The starting design is an 88-residue minibinder modelled against a cytochrome c domain-containing protein from Flavobacteriales, which it meets with four strands and a helix. All structures and effects on binding described here come from computed models of the complex, not from measurements.

Target sequence: MRNKYKYTIIIVLFICSFKSFAQDYRKDSLQIKAYTEIKFTAGKPVDIKLKKVFCDYCSKKQLKLLGEDAVRRTENEKHDPKNKLEDGVKKLAVYIRIAKTDFASINEDK

Starting binder sequence: SKKFIIKIGGTTITIFLVEVDGEYYIFIKIYPKESELIKYYKILYLLYLAAKKKGIDADFNKEDDNNATLVIKKGDITINISVHNKDQ

In silico complex, binder last:
Amino acid sequence: MRNKYKYTIIIVLFICSFKSFAQDYRKDSLQIKAYTEIKFTAGKPVDIKLKKVFCDYCSKKQLKLLGEDAVRRTENEKHDPKNKLEDGVKKLAVYIRIAKTDFASINEDK
Amino acid sequence: SKKFIIKIGGTTITIFLVEVDGEYYIFIKIYPKESELIKYYKILYLLYLAAKKKGIDADFNKEDDNNATLVIKKGDITINISVHNKDQ
Repeated sequence: MRNKYKYTIIIVLFICSFKSFAQDYRKDSLQIKAYTEIKFTAGKPVDIKLKKVFCDYCSKKQLKLLGEDAVRRTENEKHDPKNKLEDGVKKLAVYIRIAKTDFASINEDK
Repeated sequence: SKKFIIKIGGTTITIFLVEVDGEYYIFIKIYPKESELIKYYKILYLLYLAAKKKGIDADFNKEDDNNATLVIKKGDITINISVHNKDQ
């Protein structure tokens, strides 16, 4: 029984799908930088604040949603040991990649 | 918190296990060989798509050319998988 060609064809189709998705993802998206801060007291994260969203072309609605997304992403990382301080404020650069269609649709939600 | 380091070939995987008030956080940091970076980016994106298809709370972010992160949440468990291009 020769199953070699069947597995080869499946692997090639999988790899081709990978390339197509990777190219489309980068080509059809925007990268937005934001700054957030985590305040630590006694080794525990106690507060997260948005500091700035860098987007000259964003509407107020787009800035608000991207800022909320930056804070949510910071919440997901607040317990990562790389961010830990005993007391003080840790500044984070957050890079958000958003599909152009999703970005544009923010202005349509009234 | 507990730390585990796994080295396979030119790839280093560091795992941090953190428990806070009954919630569990697993931070998996992958430092692959430079030639394998794109492979890991694609694997994370496919895992993201699979998770979203199954209704699992998942978020994927390609921060820049050298970093990508997948966060998966289910119940009291948060899994944060990140891929880094870091010089040796």

Binder strands 2 and 3 cover the target's H79–D80 loop and neighboring P81, while binder helix 1 rests on target F18, F21 and Y25. Strand 4 meets the target's helical R72 and R73 and its strand residues Q31, Y95 and R97, and strand 5 reaches target N76. Each variant edits the binder and is compared with the parent sequence, the best design up to that point.

What does I38D do at a helix 1 position where isoleucine has no lasting contact with the target? It is predicted to stabilize the complex and joins the parent sequence. The aspartate only grazes target F18, but the binder shifts and its K42 settles against target F14. These contacts do not clearly explain the gain.

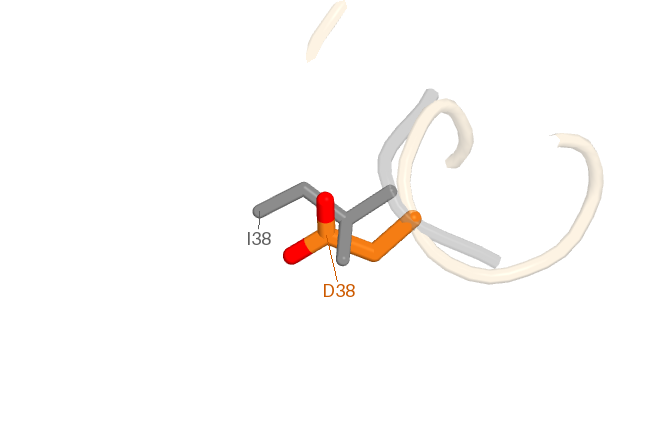
I38D is shown with the old side chain gray and the new one orange; target residues, blue in other close-ups, are too distant to appear. The close-ups each come from a single predicted structure, whose polar contacts are dashed; the text follows the consensus of the predictions, so the two can differ.

Binder K73, on strand 5, hydrogen-bonds to target N76, so how does K73A fare? The calculation strongly disfavors it, and the lysine stays. Alanine makes no steady contact, which suggests that the long side chain and its hydrogen bond matter here.

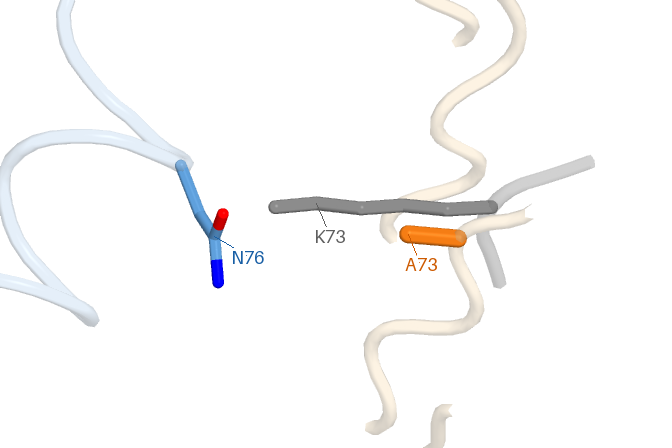
K73A is shown beside target N76.

What follows from F27A, given that this strand 3 ring lies against target H79 and D80? The variant is less likely to bind, by the model, and is set aside. Alanine merely brushes target D80. Binder D21, E23 and Y25 gain polar contacts with target K44, H79 and D80, respectively, but these apparently cannot replace the ring's broad packing surface.

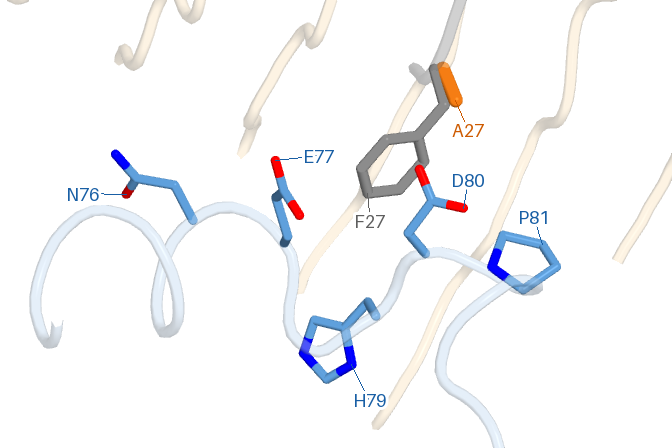
F27A is shown with target N76, E77, H79, D80 and P81.

On strand 4, binder D59 forms salt bridges with target R72 and R73; what is the effect of D59E? It is computed to be highly unfavorable and is dropped. Glutamate keeps only the bridge to target R72 and approaches the negative target D69, while the binder shifts and its helix contacts rearrange. The extra carbon probably misplaces the charge.

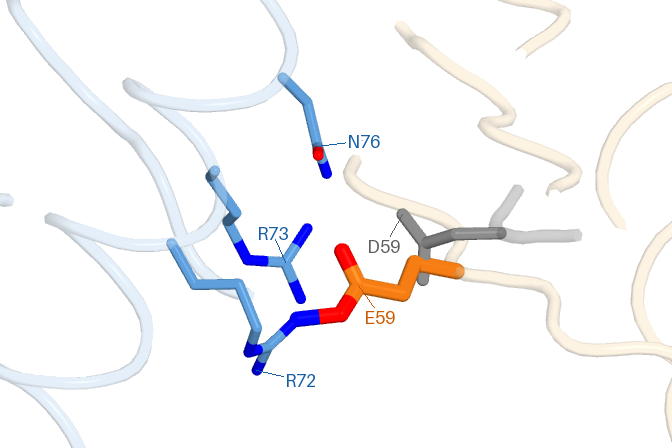
D59E is shown with target R72, R73 and N76.

How does E63L affect strand 4, where the glutamate lies on target Y95 and has a backbone hydrogen bond to target Q31? It is predicted to destabilize the complex greatly, so the glutamate remains. Leucine still meets target Y95, but the binder moves and the hydrogen bond disappears. The side chain may help position the backbone for that bond.

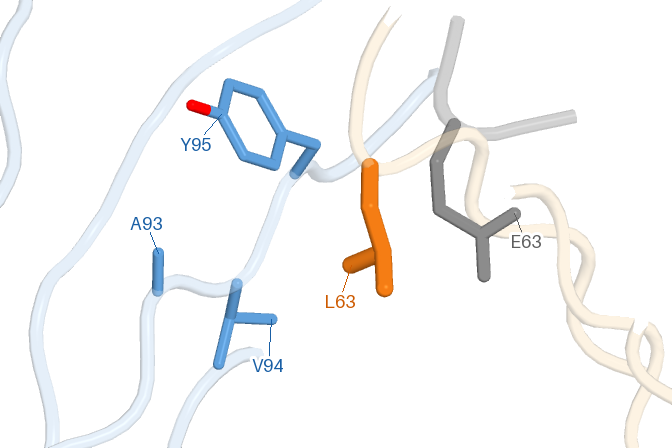
E63L is shown with target A93, V94 and Y95.

What happens with V20W, where the strand 2 valine sits against target H79? By the model, this variant is far less likely to bind, and it is discarded. No reliable placement on the target emerges, so there are no contacts to interpret, though tryptophan may simply be too bulky.

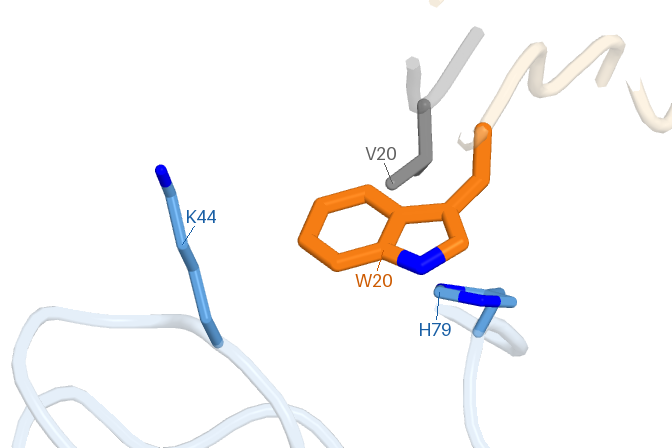
V20W is shown with target K44 and H79.

Binder Y41, in helix 1, only skims target F21 and Y25; what comes of Y41F? The calculation strongly favors it, and it enters the parent sequence. The binder repositions, with the phenylalanine against target Y25 and binder K62 against target R97, while binder K42 leaves target F14. Removing the hydroxyl plausibly lets the ring pack closely without burying a polar group.

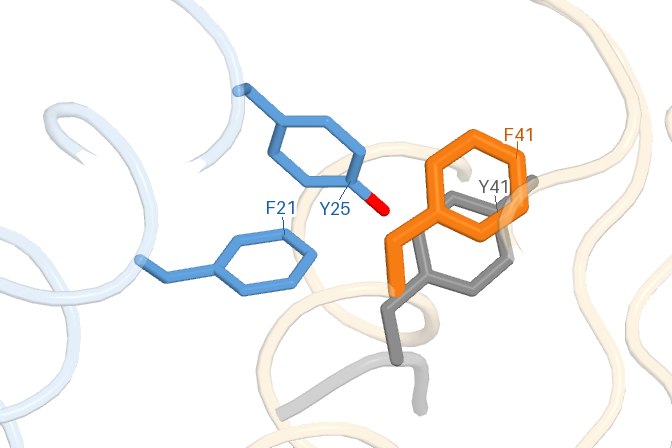
Y41F is shown with target F21 and Y25.

What does E23K+L46M do when neither residue, on strand 3 and helix 1 respectively, steadily touches the target in the parent sequence? The pair is computed to be favorable, and both edits are carried forward. The lysine makes no lasting contact, the methionine rests on target F21, and in the shifted complex binder D38 forms a salt bridge with target R26. Flexible methionine may fit the aromatic surface well, but neither edit is tested alone.

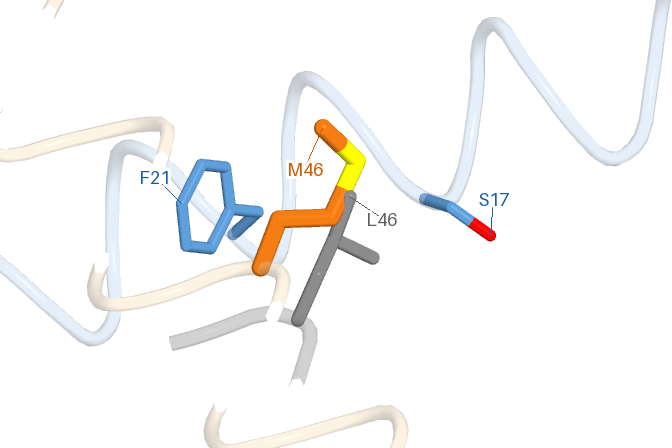
L46M is shown with target S17 and F21.

How does F27D fare, putting an acid in place of the ring that covers target H79 and D80? It is much less likely to bind, by the model, and is not kept. The binder finds no dependable position. Lost packing and repulsion from target D80 are plausible causes.

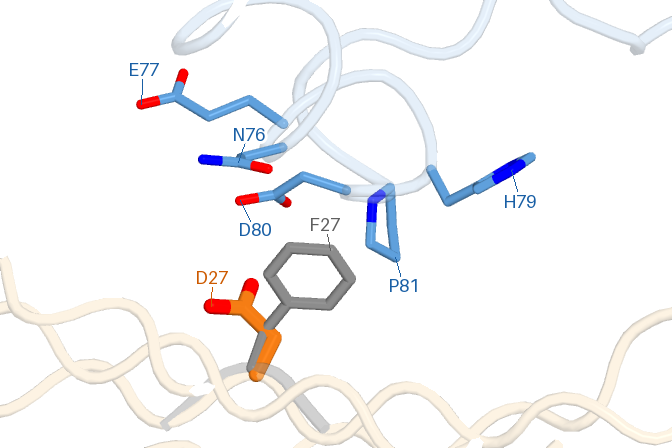
F27D is laid onto the earlier design's pose beside target N76, E77, H79, D80 and P81.

Binder E63 now has backbone hydrogen bonds to both target Q31 and R97 and still touches target Y95, so what does E63L do in this setting? It is again strongly disfavored by the calculation and left out. Leucine retains the packing but neither bond, and binder F60 parts from target Y25. Hydrophobic contact alone seems insufficient here.

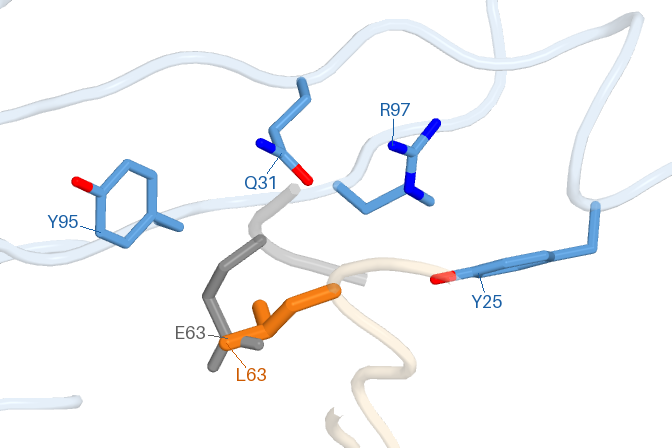
E63L is shown with target Y25, Q31, Y95 and R97.

What is the result of K42R, where the helix 1 lysine lies along target F21 and Y25? A large destabilization is predicted, and the lysine is retained. Arginine contacts target A22 instead, and the displaced binder loses its salt bridge to target R26 and a backbone bond to target R97. With the charge unchanged, side-chain shape is the likely cause.

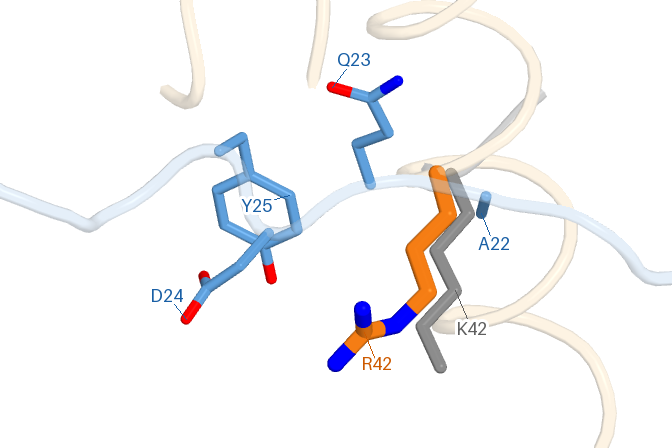
K42R is shown with target A22, Q23, D24 and Y25, the old binder laid onto the new pose.

What if D59V replaces the aspartate bridging target R72 and R73? The edit is computed to be very unfavorable and is rejected. Valine only just reaches target R73, and losing both salt bridges probably accounts for the result.

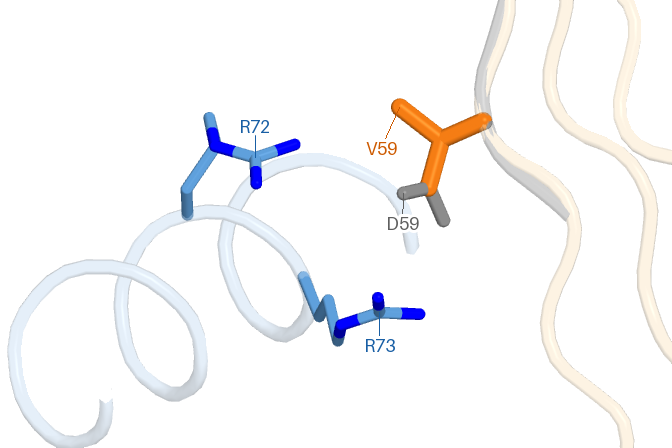
D59V is shown with target R72 and R73, the old binder laid onto the new pose.

Binder K29, on strand 3, forms a salt bridge with target D80, and binder M46 touches target F21; how does K29Y+M46F compare? The calculation heavily disfavors it, leaving the parent sequence as it is. Tyrosine hydrogen-bonds to target D80 and leans on target K82, while phenylalanine meets target F14 and F18. The new contacts apparently fail to replace the old ones, though either edit could be responsible.

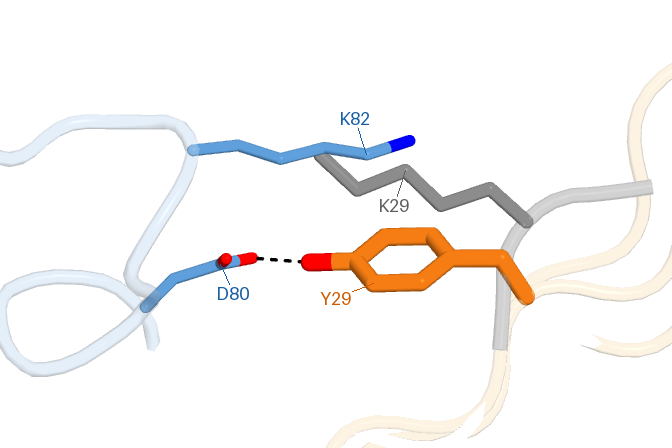
K29Y is shown with target D80 and K82.

What does Y45R do in helix 1, where the tyrosine rests on target D24 and Y25? It is predicted to destabilize the complex and is not adopted. Arginine scarcely touches target Y25, and the binder shifts, gaining contacts with target K4 and T8 while its D38 and F41 lose their partners. The tyrosine ring may help seat the helix.

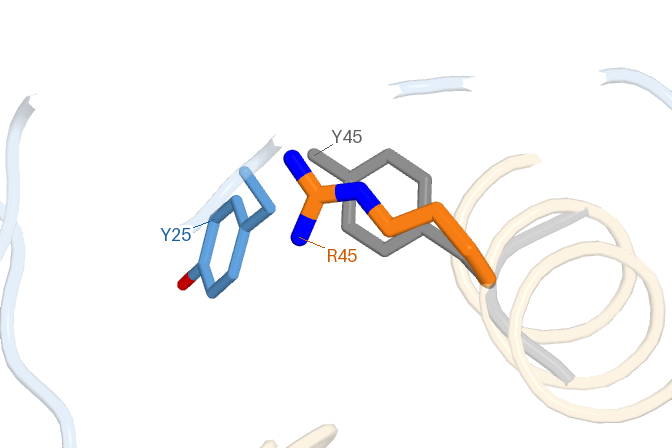
Y45R is shown with target Y25, the old binder laid onto the new pose.

With binder Y25 on strand 3 touching target H79, and binder D59 bridging target R72 and R73, what follows from Y25Q+D59Y? The model makes binding far less likely, and neither edit is kept. Glutamine still touches target H79, while the new tyrosine lies on target R73 and hydrogen-bonds to target N76. The binder also shifts, and its N61 loses a bond to target R97. The missing salt bridges are a likely cause, but the two effects cannot be separated.

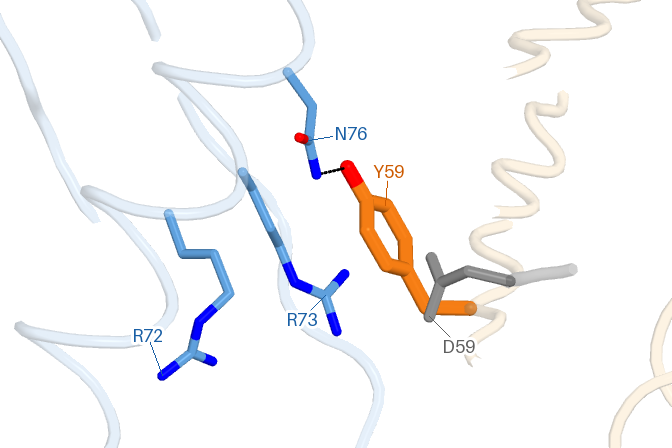
D59Y is shown with target R72, R73 and N76.

How does K42I+E63Q fare, changing the lysine on target F21 and Y25 and the glutamate that meets target Q31, Y95 and R97? It is computed to be markedly unfavorable, so the parent sequence stands. Isoleucine contacts target F18 instead, and glutamine loses the backbone bond to target R97 while keeping the other two contacts. Binder F41 and Y45 also lose packing. Either edit, or both, may be at fault.

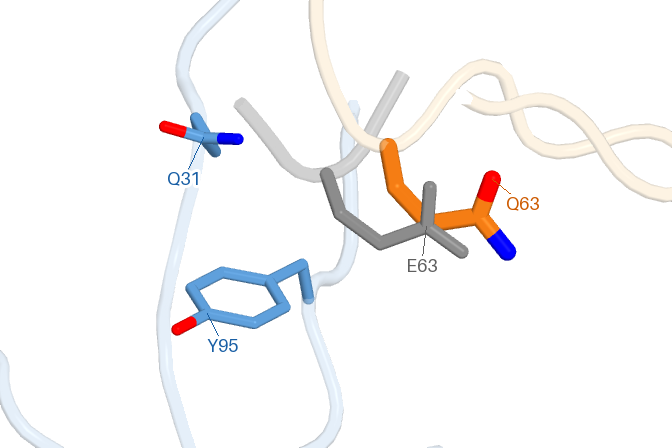
E63Q is shown with target Q31 and Y95.

What happens when F27N exchanges the ring on target H79 and D80 for a small neutral amide? The variant is strongly disfavored by the calculation and is set aside. It yields no trustworthy arrangement on the target. Since alanine, aspartate and asparagine all fall short, the missing ring is a better shared explanation than charge.

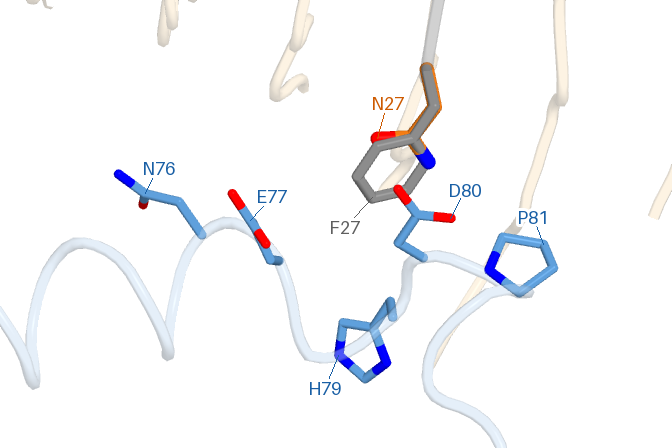
F27N is laid onto the earlier design's pose beside target N76, E77, H79, D80 and P81.

What does D59E do in the current parent sequence, whose aspartate still pairs with target R72 and R73? It is predicted to destabilize the complex, though less severely than before, and is dropped. Glutamate again bridges only target R72 and nears target D69, suggesting that length matters as well as charge.

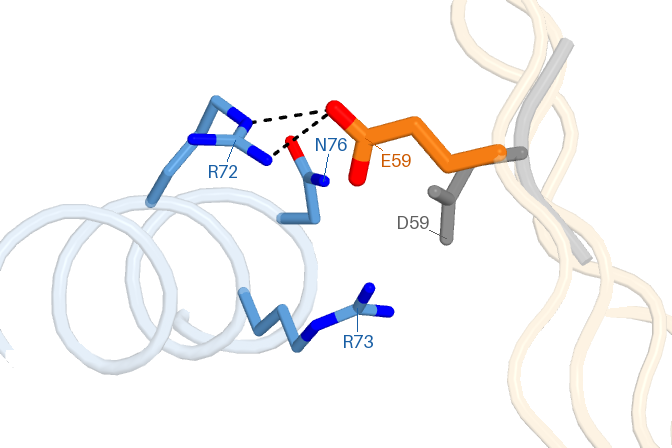
D59E is shown with target R72, R73 and N76.

How does D59L fare in place of the same two salt bridges to target R72 and R73? By the model it is much less likely to bind, and the aspartate stays. Leucine lies against target R72, but nonpolar contact seems a poor substitute for charge pairing.

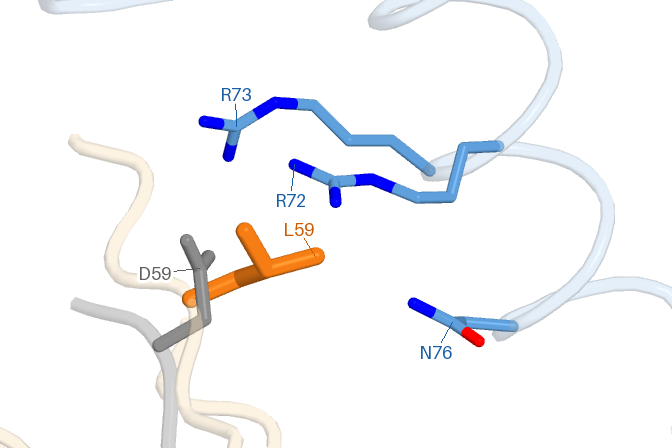
D59L is shown with target R72, R73 and N76.

The best design overall is E23K+I38D+Y41F+L46M. It has a confidently predicted interface and is far more likely to bind than the start, by the model.

Final binder sequence: SKKFIIKIGGTTITIFLVEVDGKYYIFIKIYPKESELDKYFKILYMLYLAAKKKGIDADFNKEDDNNATLVIKKGDITINISVHNKDQ

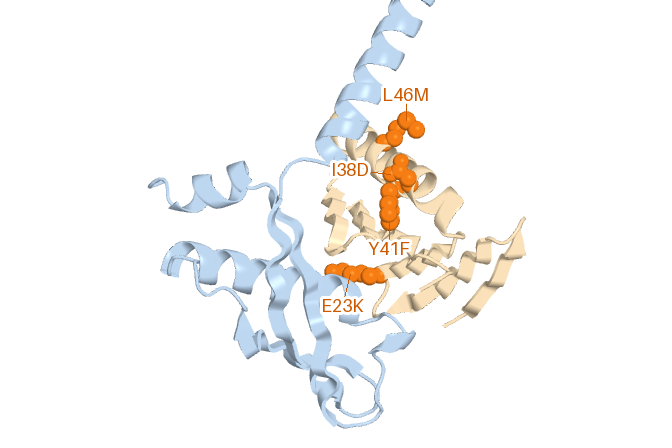
The final complex is shown with the target pale blue, the binder pale orange and the side chains that differ from the start as orange spheres.

The predictions favor a binder that holds three parts of this target together. On strand 4, they favor a short acid, D59, that pairs with both target R72 and R73. Binder N61, K62 and E63 add hydrogen bonds, involving backbone atoms, to the target's strands, with glutamate preferred over leucine at 63. Nearby, binder K73 supplies a long hydrogen-bond donor for target N76.

At the target's H79–D80 loop, the models prefer an aromatic ring at binder position 27 and a compact valine at 20, alongside binder Y25 on target H79 and the positive binder K29 paired with target D80. Against target F21 and Y25, they favor a helix with phenylalanine at 41, lysine at 42 and tyrosine at 45. Binder D38 offers an acid to target R26, and binder M46 adds packing, although its support comes only from a paired edit.

The predictions argue against lengthening or neutralizing binder D59, removing the rings at 27 or 45, placing tryptophan at 20 or cutting 73 back to alanine. Even edits that preserve charge, such as D59E and K42R, are disfavored, so this target appears to select for side-chain reach and shape as well.